Binder substitutions against a DUF4440 domain-containing protein

The target is a DUF4440 domain-containing protein from an Actinomycetes bacterium: MPELPPPSRSARLAPARECRVPRRSNEREERHVSARTRALIDDFAQAWAARDLDRLMELMSDDCRFRASLGTEPGTTFEGRDEVRHGFRLFLGPADAPVLHTDSEVTLAADDFAVTRWTVHVPQPDGSVSFVRGCDIFEIADGRIALKDTYRKVVGDLPAEPD

The starting design is a 71-residue minibinder: MTPRAKAYLLIIRLIAGIPIPKESIISEVKEIIKELKEAGDEEMLEEFKAWVRELLKSGGYSEEYIKEVFA

Predicted structure:
């Protein structure tokens, strides 16, 4: 499973004025998006980066689901708190394993869902680094995550050119 | 790289979903098991086998393939 995004950073949606916005300024403005949802997703990403499984489960709803981007077709689904906890433990990996660097961005945060985009940096035995890119879609209910639905880009050869 | 570091690296590559050919998984696992045994690191050996077996099951690999990996 990919993992999953780590550090979140709040996305900043750009604001409305179309001008060239020189703005890269920090922040803020936004459209209006749910600050509370953004904070929830940031808390989740922080708990994930810390491998804090108890905190992750506190952020999940009672009837939560986790759709992994790996596993049996179309990706393994973990349903309910016990299965979701198991899926998270599997994808966090062993406590003593290296934590992978991930770049992540919250691209949308609404009252009832959020989207992140991420890139995980995976070291290889030959010293090179591979990148896995993907996105997560979160459904939010009552201030908690009801679904974490993860997708990743497939790495492989393009289809062969016709003769 | 130490055998323990090799073990964690393979685990993390499997979790991250890096495409690794089936025959390469078999050879890496067998090499790491051999090296962990030679180092006497029984704790890591058992942890490594448990993690890889679970990750392969969750990844949809067949039981016959998993038996071959650990044969």
């Amino acid at each position: 499973m990919p993992e999953l995004p780590p550090p979140s950073r709040s996305a900043r949606l750009a604001p409305a004025r179309e001008c060239r916005v020189p703005r890269r300024s920090n922040e803020r403005e936004e459209r209006h998006v749910s600050a509370r949802t953004r904070a929830l997703i940031d808390d989740f990403a922080q708990a994930w980066a810390a491998r804090d499984l108890d905190r992750l489960m506190e952020l999940m709803s009672d009837d939560c689901r986790f759709r992994a981007s790996l596993g049996t077709e179309p990706g393994t689904t973990f349903e309910g708190r016990d299965e979701v906890r198991h899926g998270f433990r599997l994808f966090l990996g062993p406590a003593d394993a290296p934590v992978l660097h991930t770049d992540s961005e919250v691209t949308l945060a609404a009252d009832d869902f959020a989207v992140t985009r991420w890139t995980v940096h995976v070291p290889q035995p030959d010293g090179s680094v591979s990148f896995v890119r993907g996105c997560d879609i979160f459904e939010i209910a009552d201030g908690r995550i009801a679904l974490k639905d993860t997708y990743r880009k497939v790495v492989g050869d393009l289809p062969a050119e016709p003769d | 790289m130490t055998p323990r570091a090799k073990a964690y690296l393979l685990i993390i590559r499997l979790i991250a979903g890096i495409p690794i050919p089936k025959e390469s998984i078999i050879s890496e696992v067998k090499e790491i098991i051999k090296e962990l045994k030679e180092a006497g690191d029984e704790e890591m050996l058992e942890e490594f086998k448990a993690w890889v077996r679970e990750l392969l099951k969750s990844g949809g690999y067949s039981e016959e393939y998993i038996k071959e990996v650990f044969a």

The binder's first helix lies along the target's Pro94 to Leu100 loop and the stretch from Val122 to Pro125. Its third helix meets the target helix bearing His86 and Leu90. All structures and binding outcomes here are computed from modelled interfaces, not measured. Each mutant alters the baseline, the best binder so far, which changes only where stated.

Problem. Does the tryptophan 51 to valine mutant bind the target better or worse than the baseline?

Solution. Worse; predicted binding drops. In the third helix, Trp51 covers the target's Leu90, Gly93 and Pro94. Valine is probably too small to span this nonpolar patch, and the mutant cannot be placed reliably.

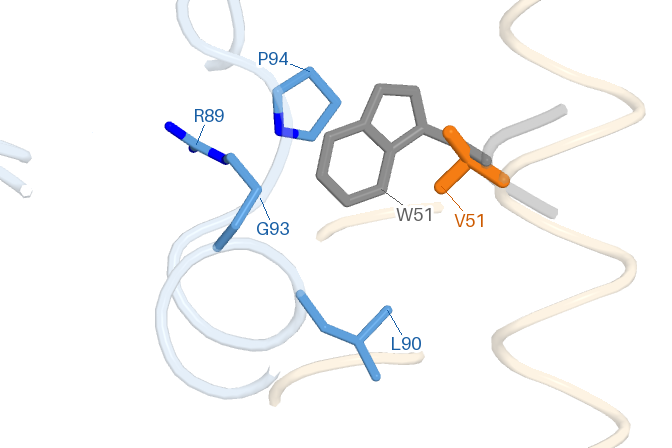
Tryptophan 51 to valine near target Leu90, Gly93 and Pro94, with the old side chain gray, the new one orange and target residues blue. These views use one predicted model apiece and draw its polar contacts as dashes; the discussion ignores those that don't recur across predictions.

Problem. Is leucine 14 to glutamate an improvement?

Solution. No, it is a large predicted step backward. Leu14, in the first helix, only grazes the target's Met1 and Leu70, yet the mutant has no dependable binding position. Those contacts explain little; a charge here may disturb the binder's own packing.

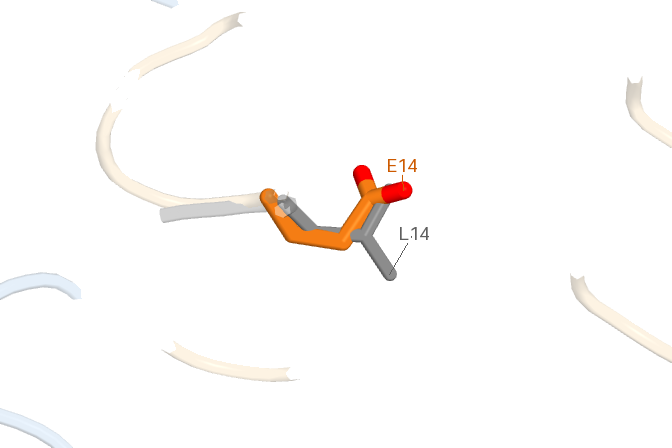
Leucine 14 to glutamate, with no target residue close enough to draw.

Problem. Is binding tighter or looser after leucine 9 to tryptophan?

Solution. Looser, by prediction. Leu9 rests on the target's Pro123 and Pro125, whereas tryptophan trades Pro125 for Leu100. The binder also loses Arg13's hydrogen bond to target Gln124 and Ala16's contact with target Val122, suggesting that the bulky ring nudges the first helix aside.

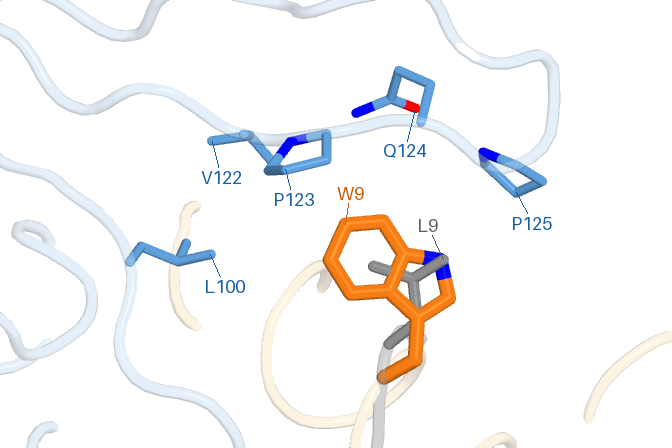
Leucine 9 to tryptophan near target Leu100, Pro123 and Pro125.

Problem. How does affinity change with glutamate 54 to lysine?

Solution. Predicted affinity falls sharply. From the third helix, Glu54 hydrogen-bonds to the target's His86 and leans against Leu90. Lysine reverses the charge and cannot accept that bond, which may be why no convincing complex emerges.

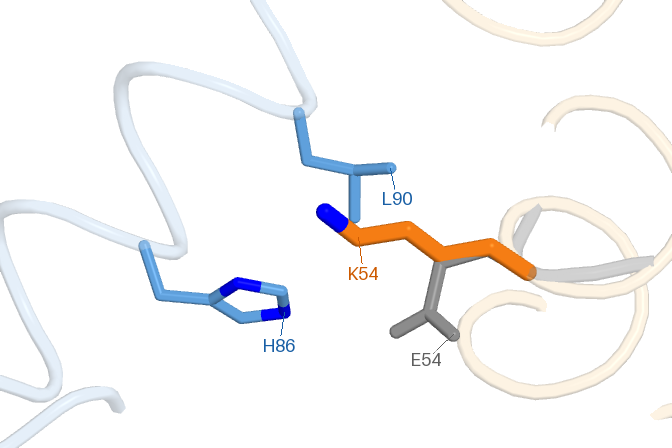
Glutamate 54 to lysine, laid onto the earlier design's pose, beside target His86 and Leu90.

Problem. Does the mutant with alanine 16 to tryptophan and tryptophan 51 to phenylalanine bind better or worse?

Solution. Better; predicted binding improves, and this becomes the baseline. Ala16's side chain meets only target Val122, while Trp16 also reaches Leu100, Trp118, Val120 and Val132. Phe51 keeps the tryptophan's contacts, though binder Arg13 loses its bond to target Gln124. Extra nonpolar burial may help, but neither substitution is tested alone.

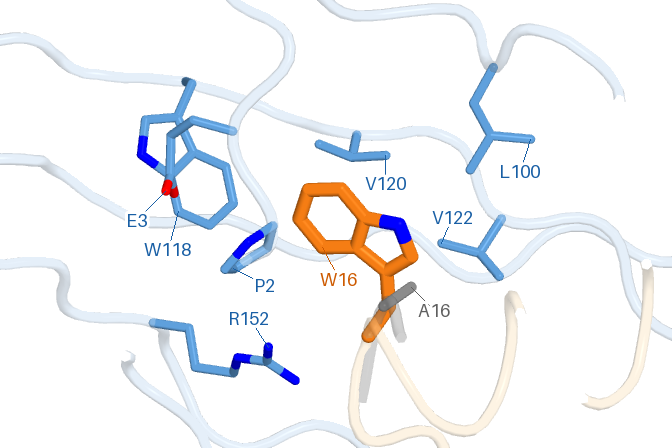
Alanine 16 to tryptophan among target Leu100, Trp118, Val120 and Val122.

Problem. Does lysine 22 to arginine improve on the baseline?

Solution. No, it is a predicted setback. Neither side chain, in the second helix, holds a lasting target contact. Binder Ile18 shifts from target Val122 to Val155, and binder Trp16 and Pro19 lose target Val132 and Val155, respectively. The effect seems indirect.

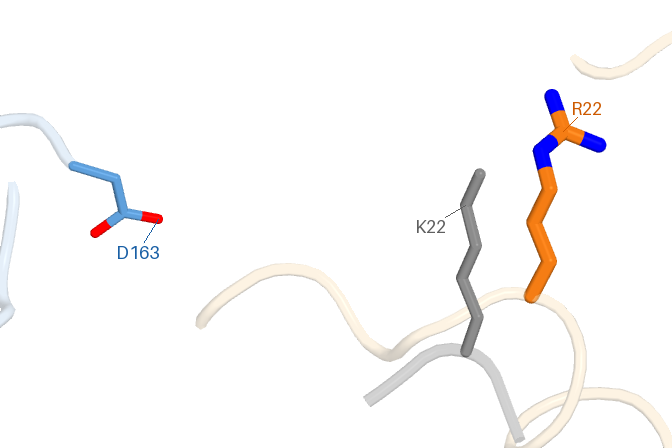
Lysine 22 to arginine near target Asp163.

Problem. Does glutamate 54 to proline tighten or loosen binding?

Solution. The prediction is much looser binding, with no reliable placement. Proline gives up the hydrogen bond to target His86 and, lacking a backbone amide hydrogen, probably distorts the third helix too.

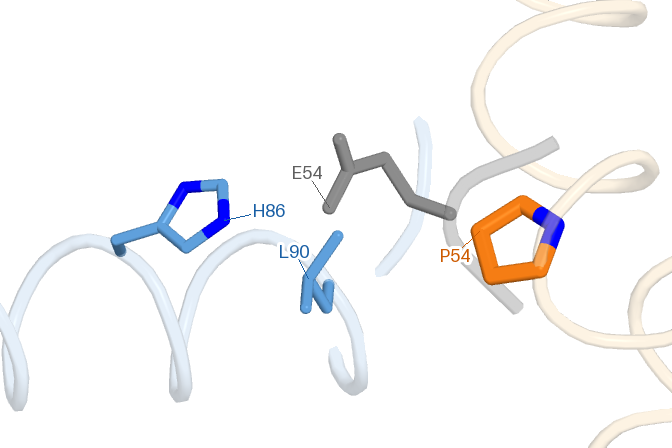
Glutamate 54 to proline beside target His86 and Leu90.

Problem. What happens to affinity with glycine 17 to glutamate?

Solution. Predicted affinity falls. Gly17, in the loop after the first helix, brushes the target's Leu70 and Arg152. Glutamate adds a hydrogen bond to target Gln124, so contacts alone do not explain the loss. The turn may need glycine's backbone freedom.

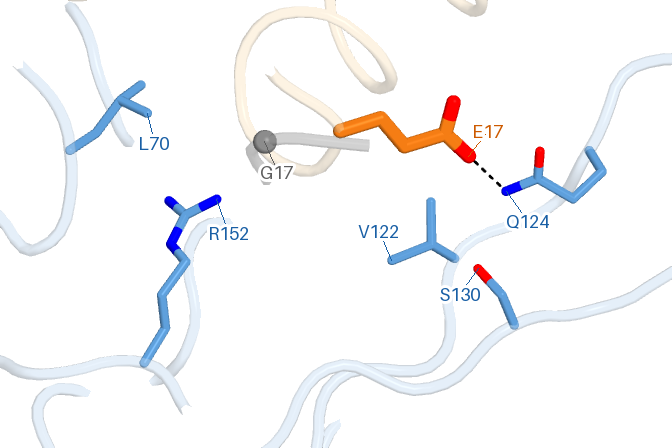
Glycine 17 to glutamate near target Leu70, Gln124 and Arg152.

Problem. Is binding better or worse with glutamate 54 to aspartate?

Solution. Worse, as modelled. Aspartate still engages target His86 and Leu90, but the binder shifts, and its Ile18, Pro19 and Glu47 lose target Val122, Val155 and Pro94, respectively. The shorter acid apparently keeps its bond at the expense of fit elsewhere.

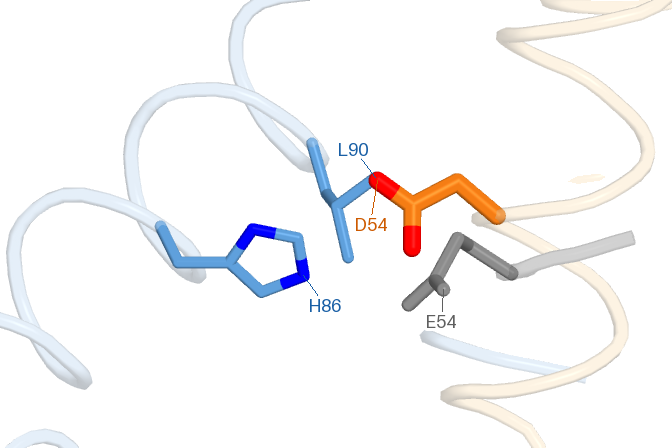
Glutamate 54 to aspartate beside target His86 and Leu90.

Problem. Is it an improvement to combine alanine 5 to glutamine, tyrosine 8 to leucine, tryptophan 16 to alanine and phenylalanine 51 to tryptophan?

Solution. No, predicted binding takes a step back. Leu8 stays against the target's Pro94 loop but lacks tyrosine's hydrogen bond to Asp96 and its contact with Pro98. Ala16 gives up most of tryptophan's nonpolar contacts. Position 5 remains off the interface, and position 51 keeps its partners. The losses at 8 and 16 are plausible causes but cannot be separated.

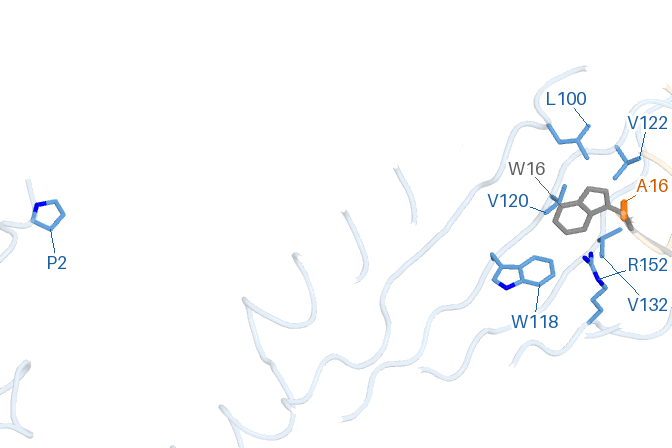
Tryptophan 16 to alanine near target Leu100, Trp118, Val120 and Val122.

Problem. Does serine 58 to valine give tighter or looser binding?

Solution. Tighter, by prediction, and it is carried forward. Late in the third helix, Ser58 hydrogen-bonds through its backbone to target Gly71 and Thr76. Valine keeps the Thr76 bond and nestles against target Thr76, Leu90 and Phe91. Burying nonpolar surface seems to outweigh the lost Gly71 bond.

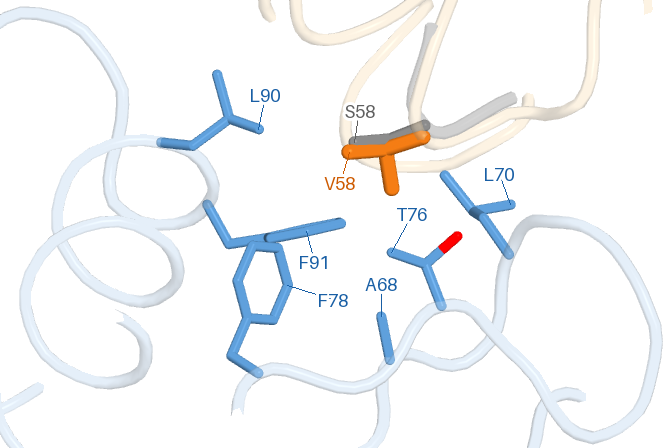
Serine 58 to valine among target Thr76, Leu90 and Phe91.

Problem. How does affinity respond to tyrosine 8 to asparagine?

Solution. Predicted affinity rises, giving a new baseline. Tyr8 lies along the target's Pro94, Asp96, Ala97 and Pro98. Asparagine hydrogen-bonds to Asp96 and touches Ala97, while binder Arg4 gains a salt bridge to Asp96. A compact polar residue appears to suit this acidic loop, even though binder Glu47 now sits near Asp96's like charge.

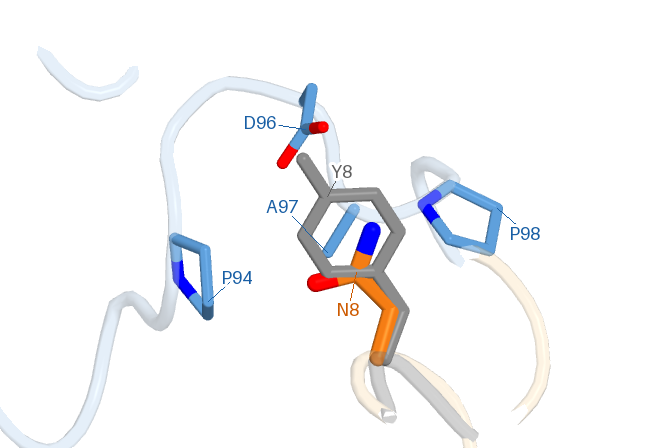
Tyrosine 8 to asparagine beside target Pro94, Asp96, Ala97 and Pro98.

Problem. Is isoleucine 15 to tyrosine better or worse for binding?

Solution. Worse; predicted binding drops steeply. Both residues, late in the first helix, touch target Phe91 and make a backbone hydrogen bond to target Arg152. The contacts do not account for the drop, though a large ring with a hydroxyl may fit poorly here.

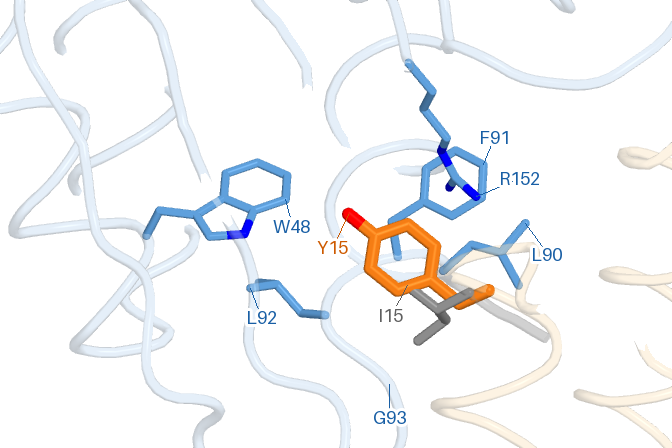
Isoleucine 15 to tyrosine near target Leu90, Phe91 and Arg152.

Problem. Are glutamate 47 to isoleucine and leucine 55 to valine an improvement together?

Solution. No, the pair is predicted to bind less well. Ile47 removes the like charge near target Asp96 and touches Pro94. However, Val55 no longer reaches target Leu90, and binder Val58 loses it too. Thinner coverage of Leu90 may outweigh the charge relief, although neither substitution is isolated.

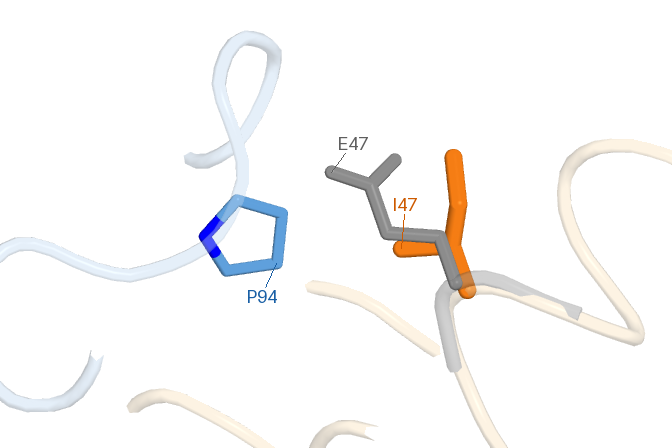
Glutamate 47 to isoleucine beside target Pro94.

Problem. Is binding tighter or looser after arginine 13 to glycine with phenylalanine 51 to asparagine?

Solution. Far looser, by prediction. Gly13 loses arginine's contact with target Pro125 and may weaken the first helix. Asn51 only skims target Arg89 and Leu90, leaving Gly93 and Pro94 uncovered. That echoes the valine result at 51, but either substitution could contribute.

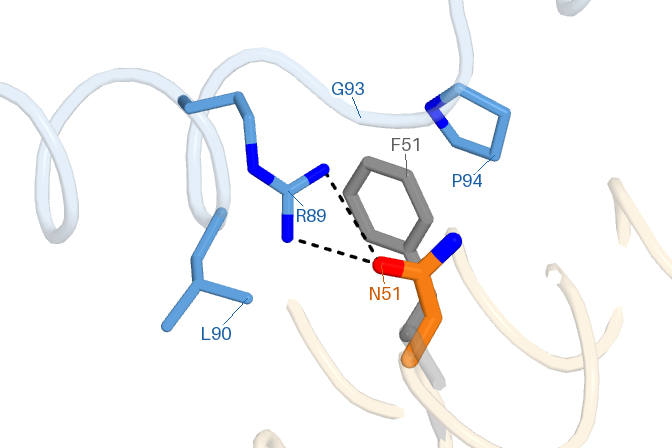
Phenylalanine 51 to asparagine near target Arg89, Leu90, Gly93 and Pro94.

Problem. What change in affinity follows asparagine 8 to leucine, leucine 9 to tyrosine, arginine 13 to alanine and tyrosine 61 to histidine?

Solution. Predicted affinity falls a long way. Leu8 swaps the hydrogen bond to target Asp96 for packing along that loop. Tyr9 leaves target Pro123 and lies against Pro98, Gln124 and Pro125. Ala13 loses target Pro125, and His61 loses target Pro162. Several supports vanish at once, so no single one can be blamed.

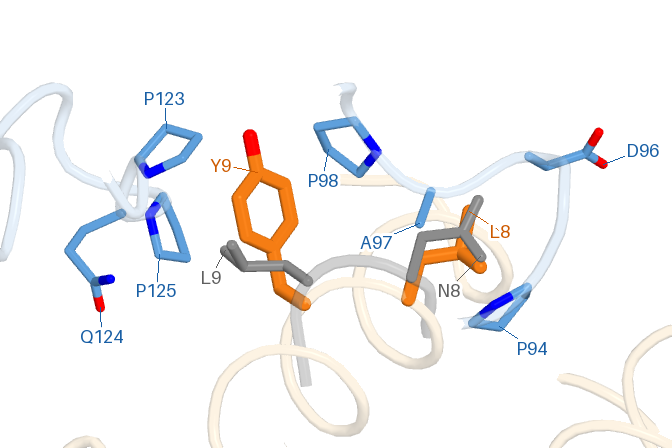
Asparagine 8 to leucine and leucine 9 to tyrosine near target Asp96, Pro98, Pro123 and Pro125.

Problem. Is binding better or worse with leucine 9 to asparagine, isoleucine 12 to asparagine, tryptophan 16 to alanine and glycine 59 to alanine?

Solution. Better; predicted binding improves, and all four enter the baseline. Asn9 replaces packing against target Pro123 and Pro125 with a hydrogen bond to Pro123's backbone. Asn12 bonds to the backbone of target Pro98, giving up Ala97 but still touching Leu100. Ala16 retains only target Val122, and Ala59, like glycine, hardly meets the target. Prolines leave backbone carbonyls available to donors, so the asparagines may offset the lost packing. Credit belongs to the set, but tryptophan at 16 is evidently dispensable here.

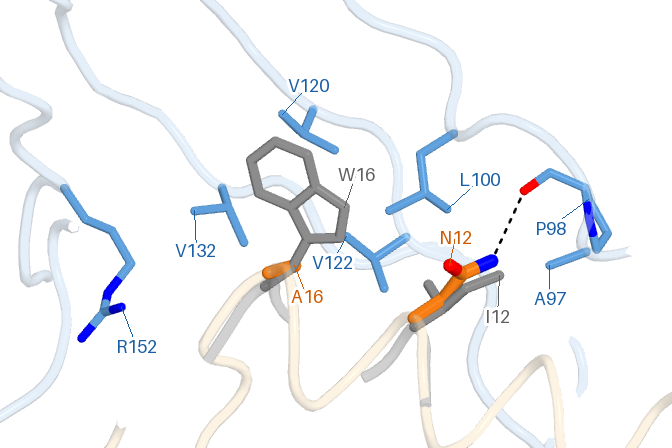
Tryptophan 16 to alanine and isoleucine 12 to asparagine near target Pro98, Leu100 and Val122.

Problem. Do isoleucine 18 to methionine and phenylalanine 51 to tryptophan improve on the baseline?

Solution. No, the mutant is predicted to be on par, so the baseline stands. In its loop, Met18 keeps target Val122 and adds Ser130. Trp51 covers the same target Leu90, Gly93 and Pro94 as phenylalanine, suggesting that either ring serves.

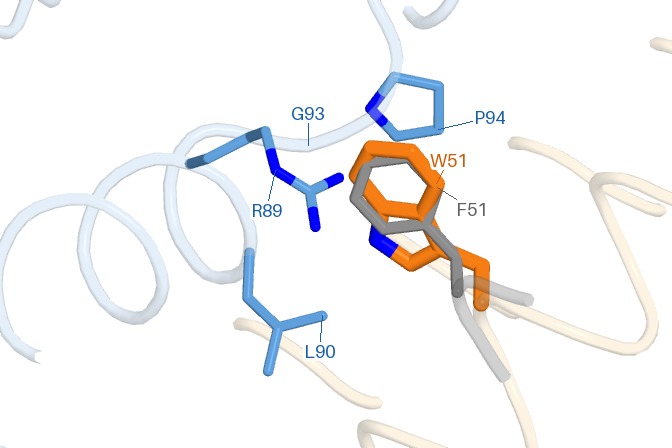
Phenylalanine 51 to tryptophan near target Leu90, Gly93 and Pro94.

The best design differs from the start by Asn8, Asn9, Asn12, Phe51, Val58 and Ala59. It has a confidently modelled interface and is predicted to bind far better than the starting design: MTPRAKANNLINRLIAGIPIPKESIISEVKEIIKELKEAGDEEMLEEFKAFVRELLKVAGYSEEYIKEVFA

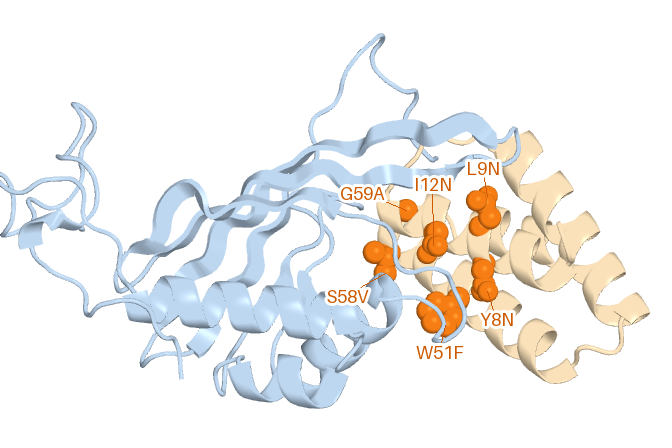
The final complex, with the target pale blue, the binder pale orange and side chains that differ from the start as orange spheres.

Against this target, the predictions favor nonpolar cover around its Leu90, Phe91 and Pro94, supplied by an aromatic ring at binder position 51, isoleucine at 15, leucine at 55 and valine at 58. Glutamate at 54 is preferred for reaching target His86. Along the binder's first helix, they favor short polar side chains: Asn8, alongside Arg4, for target Asp96, and, on evidence from a combined mutant, Asn9 and Asn12 for the target backbone at Pro123 and Pro98. Binder positions 16 and 18 supply nonpolar contact with target Val122, and Arg13 rests against target Gln124 and Pro125.

The predictions disfavor large rings at binder positions 9 and 15, small side chains at 51, glutamate at 14 or 17, arginine at 22, and lysine, proline or even aspartate at 54.